Scientist: The target is a helix-turn-helix domain-containing protein from Alphaproteobacteria.

Target sequence: MGAAARGRSDIQAEYLTPEQVAKLTGFSPKALESRRYKGTGPKCHRIGRRVRYHIDDVRAWIESGGAPR

Starting nanobody, numbered sequentially along the chain: QVQLVESGGGLVQAGGSLRLSCAASGATDSIGIFTWFRQAPGKEREFVAAVFTVNGATTYLPSVKGRFTISRDNAKNTVYLQMSSLKPEDTAVYYCGGLPSVGPDSDKADEYWGQGTQVTVSS

Colleague: Nothing here is measured; every structure and every effect on binding is a model's prediction.

Scientist: Does the binder bind the target better with S101L+K108Y+E111M, all in CDR3?

Colleague: Yes, it is predicted to, and this becomes the working design. Binder Ser101 had no steady contact, while leucine grazes the target's Gln20. Tyr108 rests against target Glu19 and Lys23, where lysine only brushed Glu19. Met111 stays against Lys23 but gives up glutamate's salt bridge, and CDR3 loses its backbone hydrogen bonds to target Arg50 and Arg52. The binder's Phe37 and Phe47 newly reach target Gly26 and Thr25, respectively. Added packing may outweigh the polar losses, though no single mutation can take the credit.

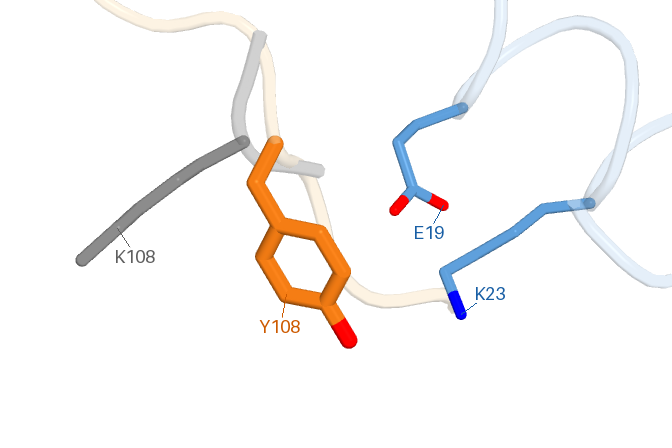
K108Y beside target Glu19 and Lys23, with the old side chain gray, the new one orange and target residues blue. These views use one predicted model apiece and draw its polar contacts as dashes; the discussion ignores those that don't recur across predictions.

Scientist: Would G103D, also in CDR3, be a step backward?

Colleague: Yes, predicted binding worsens greatly, and the binder no longer has a reliable placement. Its Gly103 had no steady target contact, so lost contacts don't explain this. Glycine allows backbone angles that other residues resist, and the loop may need them. We keep the working design.

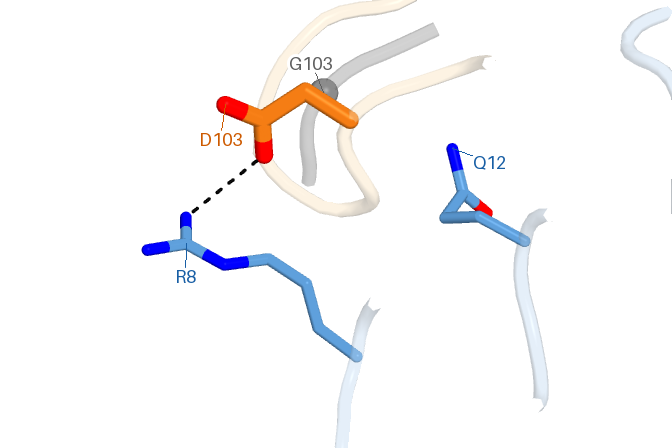
G103D with target Arg8 and Gln12.

Scientist: Does P104T, next along the loop, hurt or help?

Colleague: It helps in the prediction and is carried forward. Binder Pro104 skimmed target Gln12 and Arg50, and threonine makes no steady contact. Elsewhere, binder Leu101 settles against target Leu16 and Gln20, and the Ala109 backbone hydrogen-bonds to target Lys23. Binder Pro100 loses its hydrogen bond to Gln20, Val102 its packing there, and Val54 its packing on target Glu14. Removing the rigid proline may let the loop seat differently.

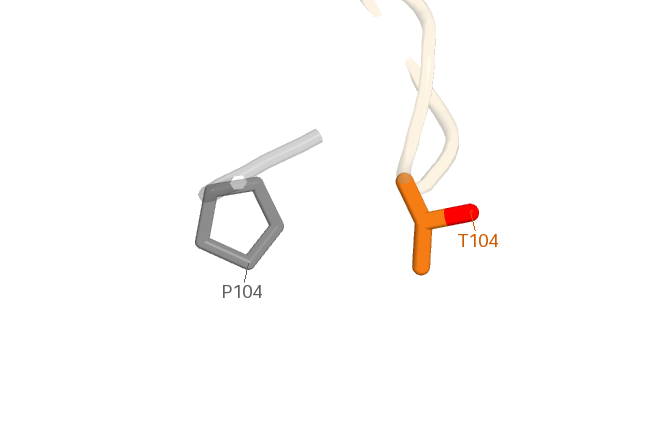
P104T, with no target residue near enough to draw.

Scientist: Is the interaction likely to be reinforced by T35D+S106M+Y108K?

Colleague: No, it is predicted to be badly undermined, with no dependable pose, so we drop these. Binder Thr35 in CDR1 lay at the edge of target Leu24, Ser106 grazed target Gln20, and Tyr108 made a backbone hydrogen bond to target Lys23. An acid beside leucine or a lysine beside lysine could each be costly, but this round can't separate them.

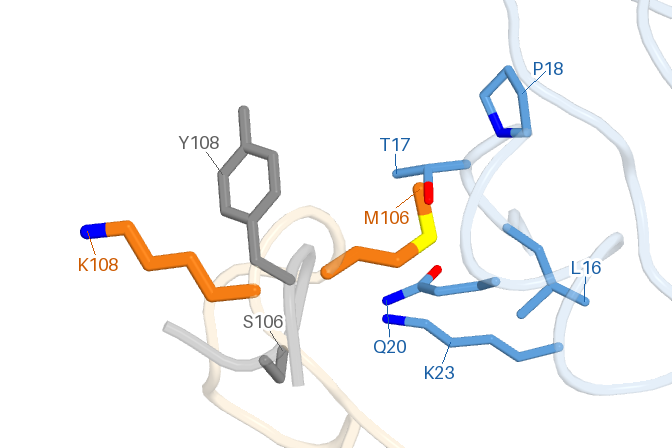
S106M and Y108K overlaid near target Leu16, Gln20 and Lys23.

Scientist: Is the variant with S106D alone worse than the working design?

Colleague: Yes, it is predicted to be far worse, and no convincing complex forms. Binder Ser106 had only light contact with target Gln20, which explains little. A small, neutral residue may simply suit this stretch of CDR3, so serine stays.

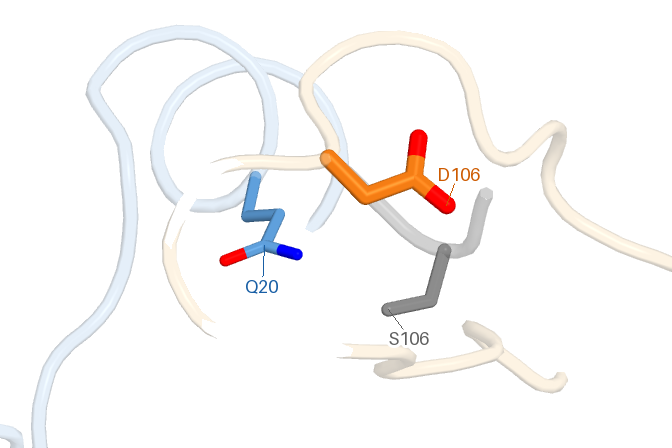
S106D overlaid beside target Gln20.

Scientist: Does the binder do better with I33T+T35S+F52I, across CDR1 and CDR2?

Colleague: No, it is predicted to bind far worse, in a different pose. Binder Ile33 covered target Leu16 and Leu24, and Phe52 lay against target Leu24, Ile55 and Arg59. Now Thr33 merely brushes target Phe27 and Ile62, Ser35 loses threonine's light contact, and Ile52 sits on target Thr25 and Ile62. Smaller side chains probably fill the original hydrophobic patch poorly. We keep none of them.

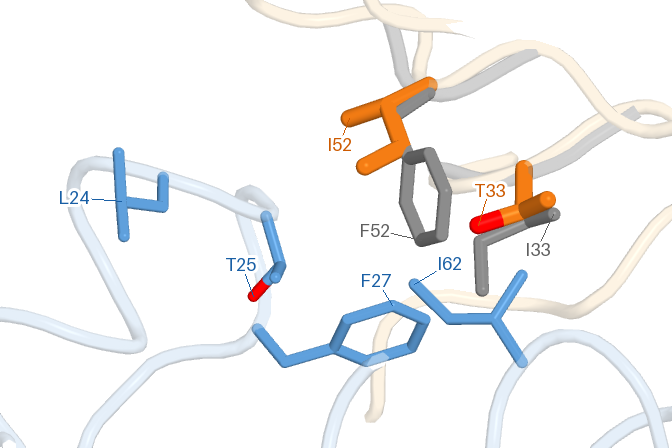
F52I and I33T with target Leu24, Thr25, Phe27 and Ile62.

Scientist: Would I33V+L101S+Y108K set the binder back?

Colleague: Yes, modelled binding worsens greatly, so the working design stands. The pose changes: binder Val33 and Ser101 both land on target Phe27, and position 108 trades its backbone hydrogen bond with target Lys23 for one with Arg35. The binder's Ile33 and Leu101 both covered target Leu16, so trimming them together may remove an anchor.

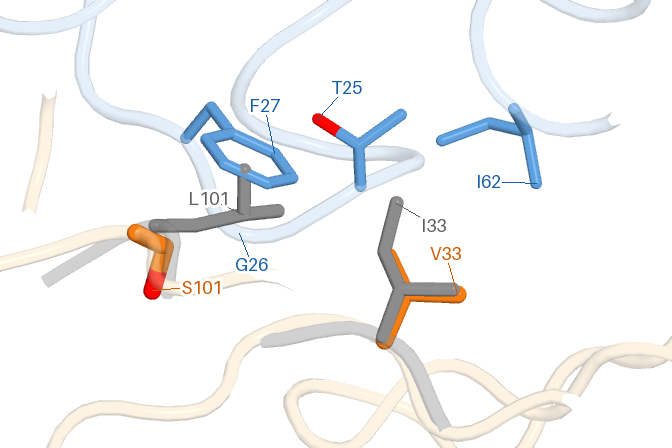
L101S and I33V with target Thr25, Gly26, Phe27 and Ile62.

Scientist: Now that the binder has Thr104, does G103D hurt or help?

Colleague: It hurts predicted binding severely, again leaving no trustworthy pose. Binder Gly103 still has no steady target contact, yet aspartate is disfavored with either proline or threonine next door. That fits a role for glycine in shaping the loop, and we keep it.

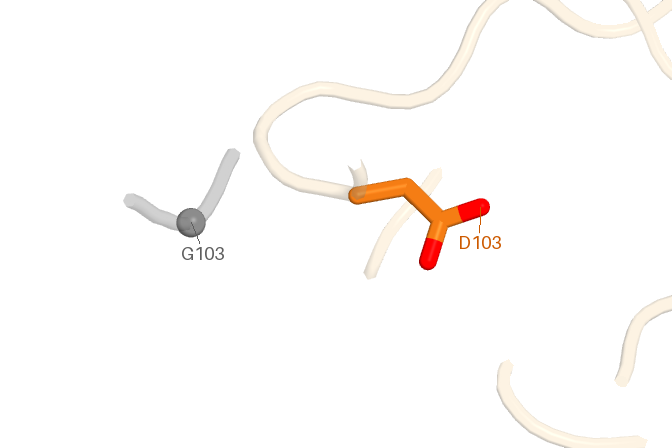
G103D overlaid, with no target residue within drawing range.

Scientist: Is T58E+D107L+Y108W likely to strengthen the interaction?

Colleague: No, it is expected to weaken it greatly, and the placement becomes uncertain. Binder Thr58 in CDR2 and Tyr108 made backbone hydrogen bonds to target Arg59 and Lys23, respectively, while Asp107 skirted target Thr17, Glu19 and Gln20. Such bonds depend on backbone position, which new side chains could disturb, and leucine seems a poor match for that polar surface. The set is discarded.

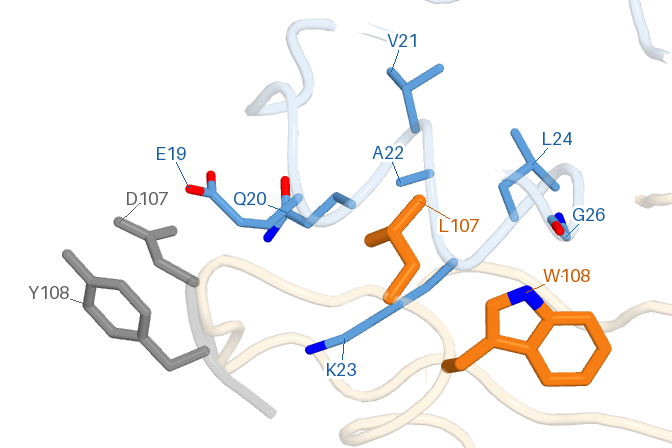
D107L and Y108W overlaid near target Glu19, Gln20 and Lys23.

Scientist: Is F52N+L101M+D107Y worse at binding than the working design?

Colleague: Yes, far worse in the prediction, with no settled pose, so it goes no further. Asparagine puts a small polar group where the binder's Phe52 covered target Leu24 and Ile55. Methionine replaces the binder's leucine on target Leu16 and Gln20, and tyrosine adds bulk where Asp107 made only glancing contact. Losing the phenylalanine is a plausible cause, but it isn't isolated.

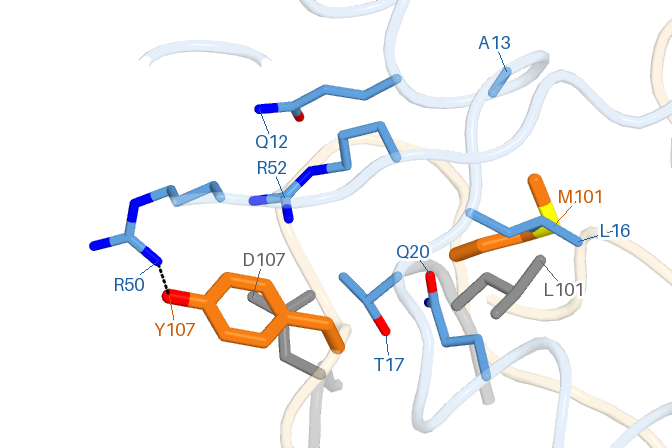
L101M and D107Y with target Leu16, Thr17, Gln20, Arg50 and Arg52.

Scientist: Does D107L+Y108T+M111Y improve binding?

Colleague: No, computed binding is far worse, and we leave these out. Binder Leu107 has no steady contact, and Thr108 only brushes target Lys23, without the earlier backbone hydrogen bond. Tyr111 reaches target Leu24 as well as Lys23, which methionine already touched. However, binder Ile33 loses target Leu16, and Phe37 loses target Leu24 and Gly26. The larger ring may gain its contact at the expense of other packing.

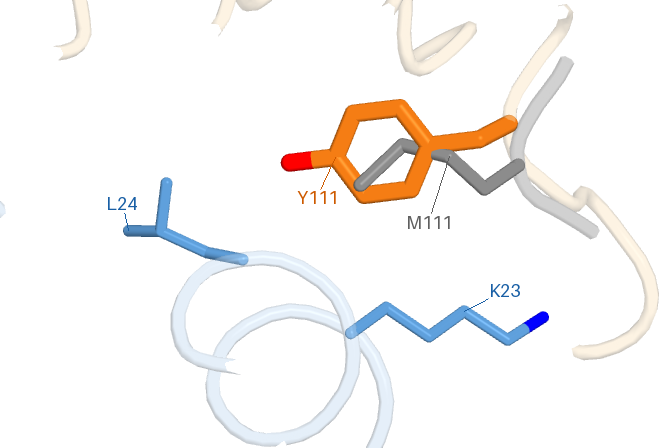
M111Y with target Lys23 and Leu24.

Scientist: Would F52D+L101I+D107F be a step backward?

Colleague: Yes, a large predicted one, with no credible pose, so nothing is kept. Aspartate at binder position 52 might seem a partner for target Arg59, but phenylalanine also covered target Leu24 and Ile55, where burying a charge is probably costly. The reshaped side chain at 101, by target Leu16, and the ring at 107, by a polar surface, may also contribute.

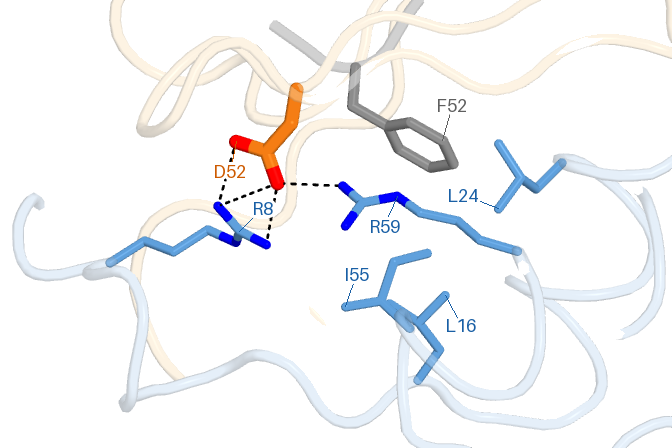
F52D with target Leu16, Leu24, Ile55 and Arg59.

Scientist: Does F52Y+N55F+A57Y, all in CDR2, hurt or help?

Colleague: It hurts greatly in the model, which cannot place the binder reliably. Tyrosine adds a hydroxyl to the binder's ring at the hydrophobic patch. Binder Asn55 only skimmed target Glu14 and Ile55, and little Ala57 sat against target Arg59. Enlarging all three may crowd this face, so CDR2 stays unchanged.

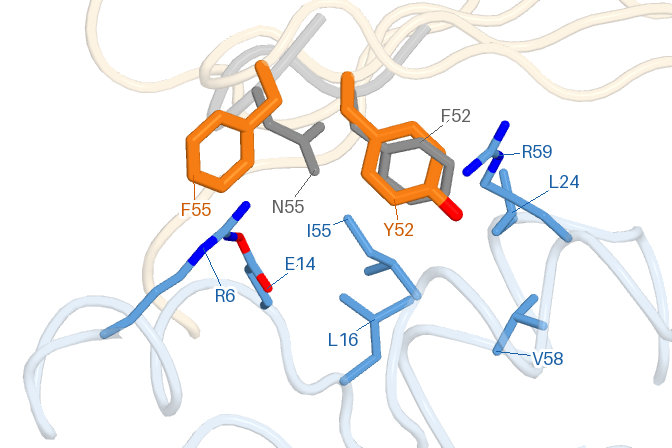
F52Y and N55F overlaid near target Glu14, Leu24, Ile55 and Arg59.

Scientist: Is the interaction likely to be reinforced by T59N+P100S+Y108L?

Colleague: No, it is predicted to be severely undermined, without a clear pose, and we pass over it. Binder Thr59 both rested on target Arg59 and hydrogen-bonded to target Glu63, a double role that asparagine's shape may not reproduce. Binder Pro100, beside target Gln20, and Tyr108, at target Lys23, change too, so the cause could equally lie in CDR3.

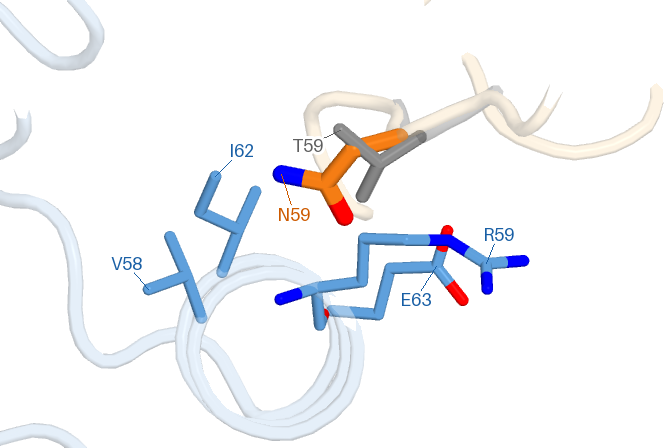
T59N overlaid near target Arg59, Ile62 and Glu63.

Scientist: Is the T28I variant, changed in CDR1, worse than the working design?

Colleague: No, it is predicted to be about equivalent. Neither threonine nor isoleucine at binder position 28 makes steady target contact, so the extra hydrophobic surface presumably has nothing to cover. Threonine stays.

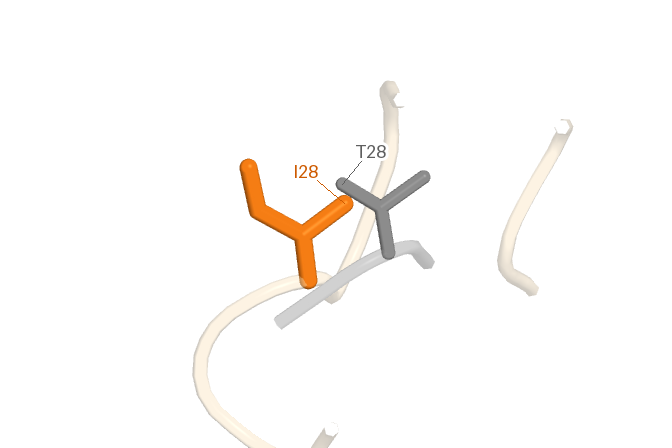
T28I, with no target residue close enough to show.

Scientist: Does the binder bind better with I33V+S106D+D107T?

Colleague: No, it is predicted to be far worse and is set aside. The pose shifts, with binder Val33 on target Ile62, whereas isoleucine covered Leu16 and Leu24. Binder positions 106 and 107 lose their light contacts, and framework Phe47 comes off target Leu24 and Thr25. S106D was already strongly disfavored alone, so we can't pin this on valine.

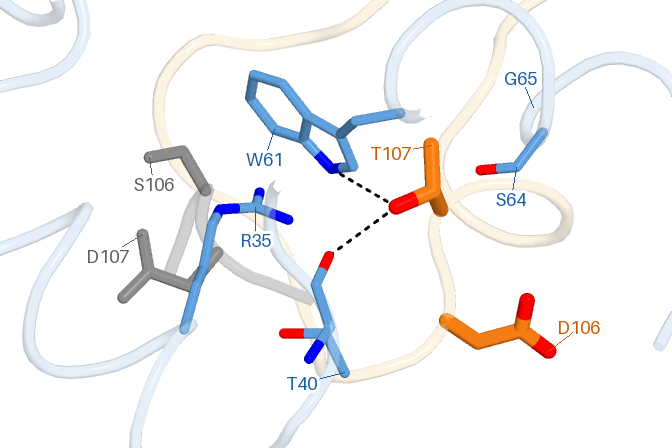
D107T and S106D with target Arg35, Thr40, Trp61 and Ser64.

Scientist: Would D105S, in CDR3, be a step backward?

Colleague: Yes, predicted binding falls sharply, and the pose becomes unreliable. Binder Asp105 has no steady target contact in the working design, so the contacts offer no explanation. It may support the loop's shape or supply a useful charge, and it stays.

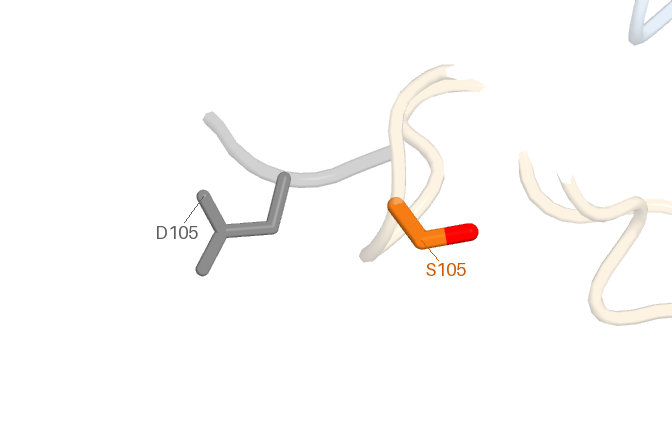
D105S overlaid, with no target residue near enough to draw.

Scientist: Does V54K, in CDR2, hurt or help?

Colleague: It hurts predicted binding greatly, so valine stays. Binder Val54 lightly touched target Ala13, Glu14 and Ile55. Lysine grazes target Asp10, Ala13 and Glu14 without forming a salt bridge to either acid, while binder Phe52 loses its packing on target Leu24. The long, charged side chain may unsettle that neighboring anchor.

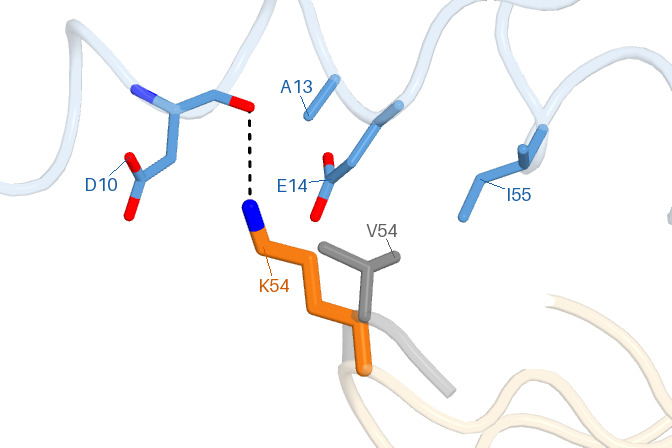
V54K with target Asp10, Ala13, Glu14 and Ile55.

Scientist: Which design comes out best overall?

Colleague: The one from round three, carrying S101L+P104T+K108Y+E111M. It is predicted to bind far better than the start, with moderate confidence in the modelled interface.

Final sequence: QVQLVESGGGLVQAGGSLRLSCAASGATDSIGIFTWFRQAPGKEREFVAAVFTVNGATTYLPSVKGRFTISRDNAKNTVYLQMSSLKPEDTAVYYCGGLPLVGTDSDYADMYWGQGTQVTVSS

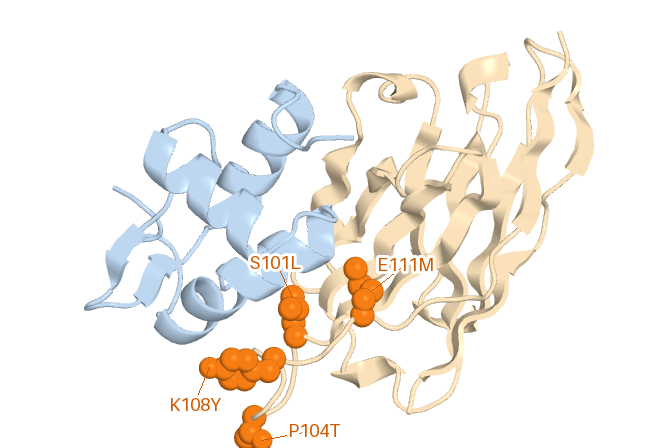
The whole final complex, with the target pale blue, the binder pale orange and side chains that differ from the start as orange spheres.

Scientist: What does this target want from a binder?

Colleague: The predictions favor hydrophobic cover over the target's Leu16, Leu24, Ile55 and Ile62. The binder supplies it with aliphatic Ile33 and Leu101 and aromatic Phe37, Phe47 and Phe52. At target Lys23, they favor a CDR3 that offers packing from Leu99 and Met111, with backbone hydrogen bonds from Tyr108 and Ala109.

Polar partners complete the modelled interface. Target Arg59 takes a backbone hydrogen bond from binder Thr58 and packing from Ala57 and Thr59. Target Glu63 pairs with the binder's Thr59 hydroxyl, Tyr60 backbone and positively charged Lys65, while target Arg69 forms a salt bridge with binder Glu46.

The predictions argue against shrinking the hydrophobic anchors, putting charges among them or crowding CDR2, though most of that evidence comes from combined mutations. Single mutations make the clearer case: they favor threonine over proline at binder position 104, and disfavor lysine at 54, aspartate at 103 or 106, and serine at 105, even though these positions make little or no contact with the target.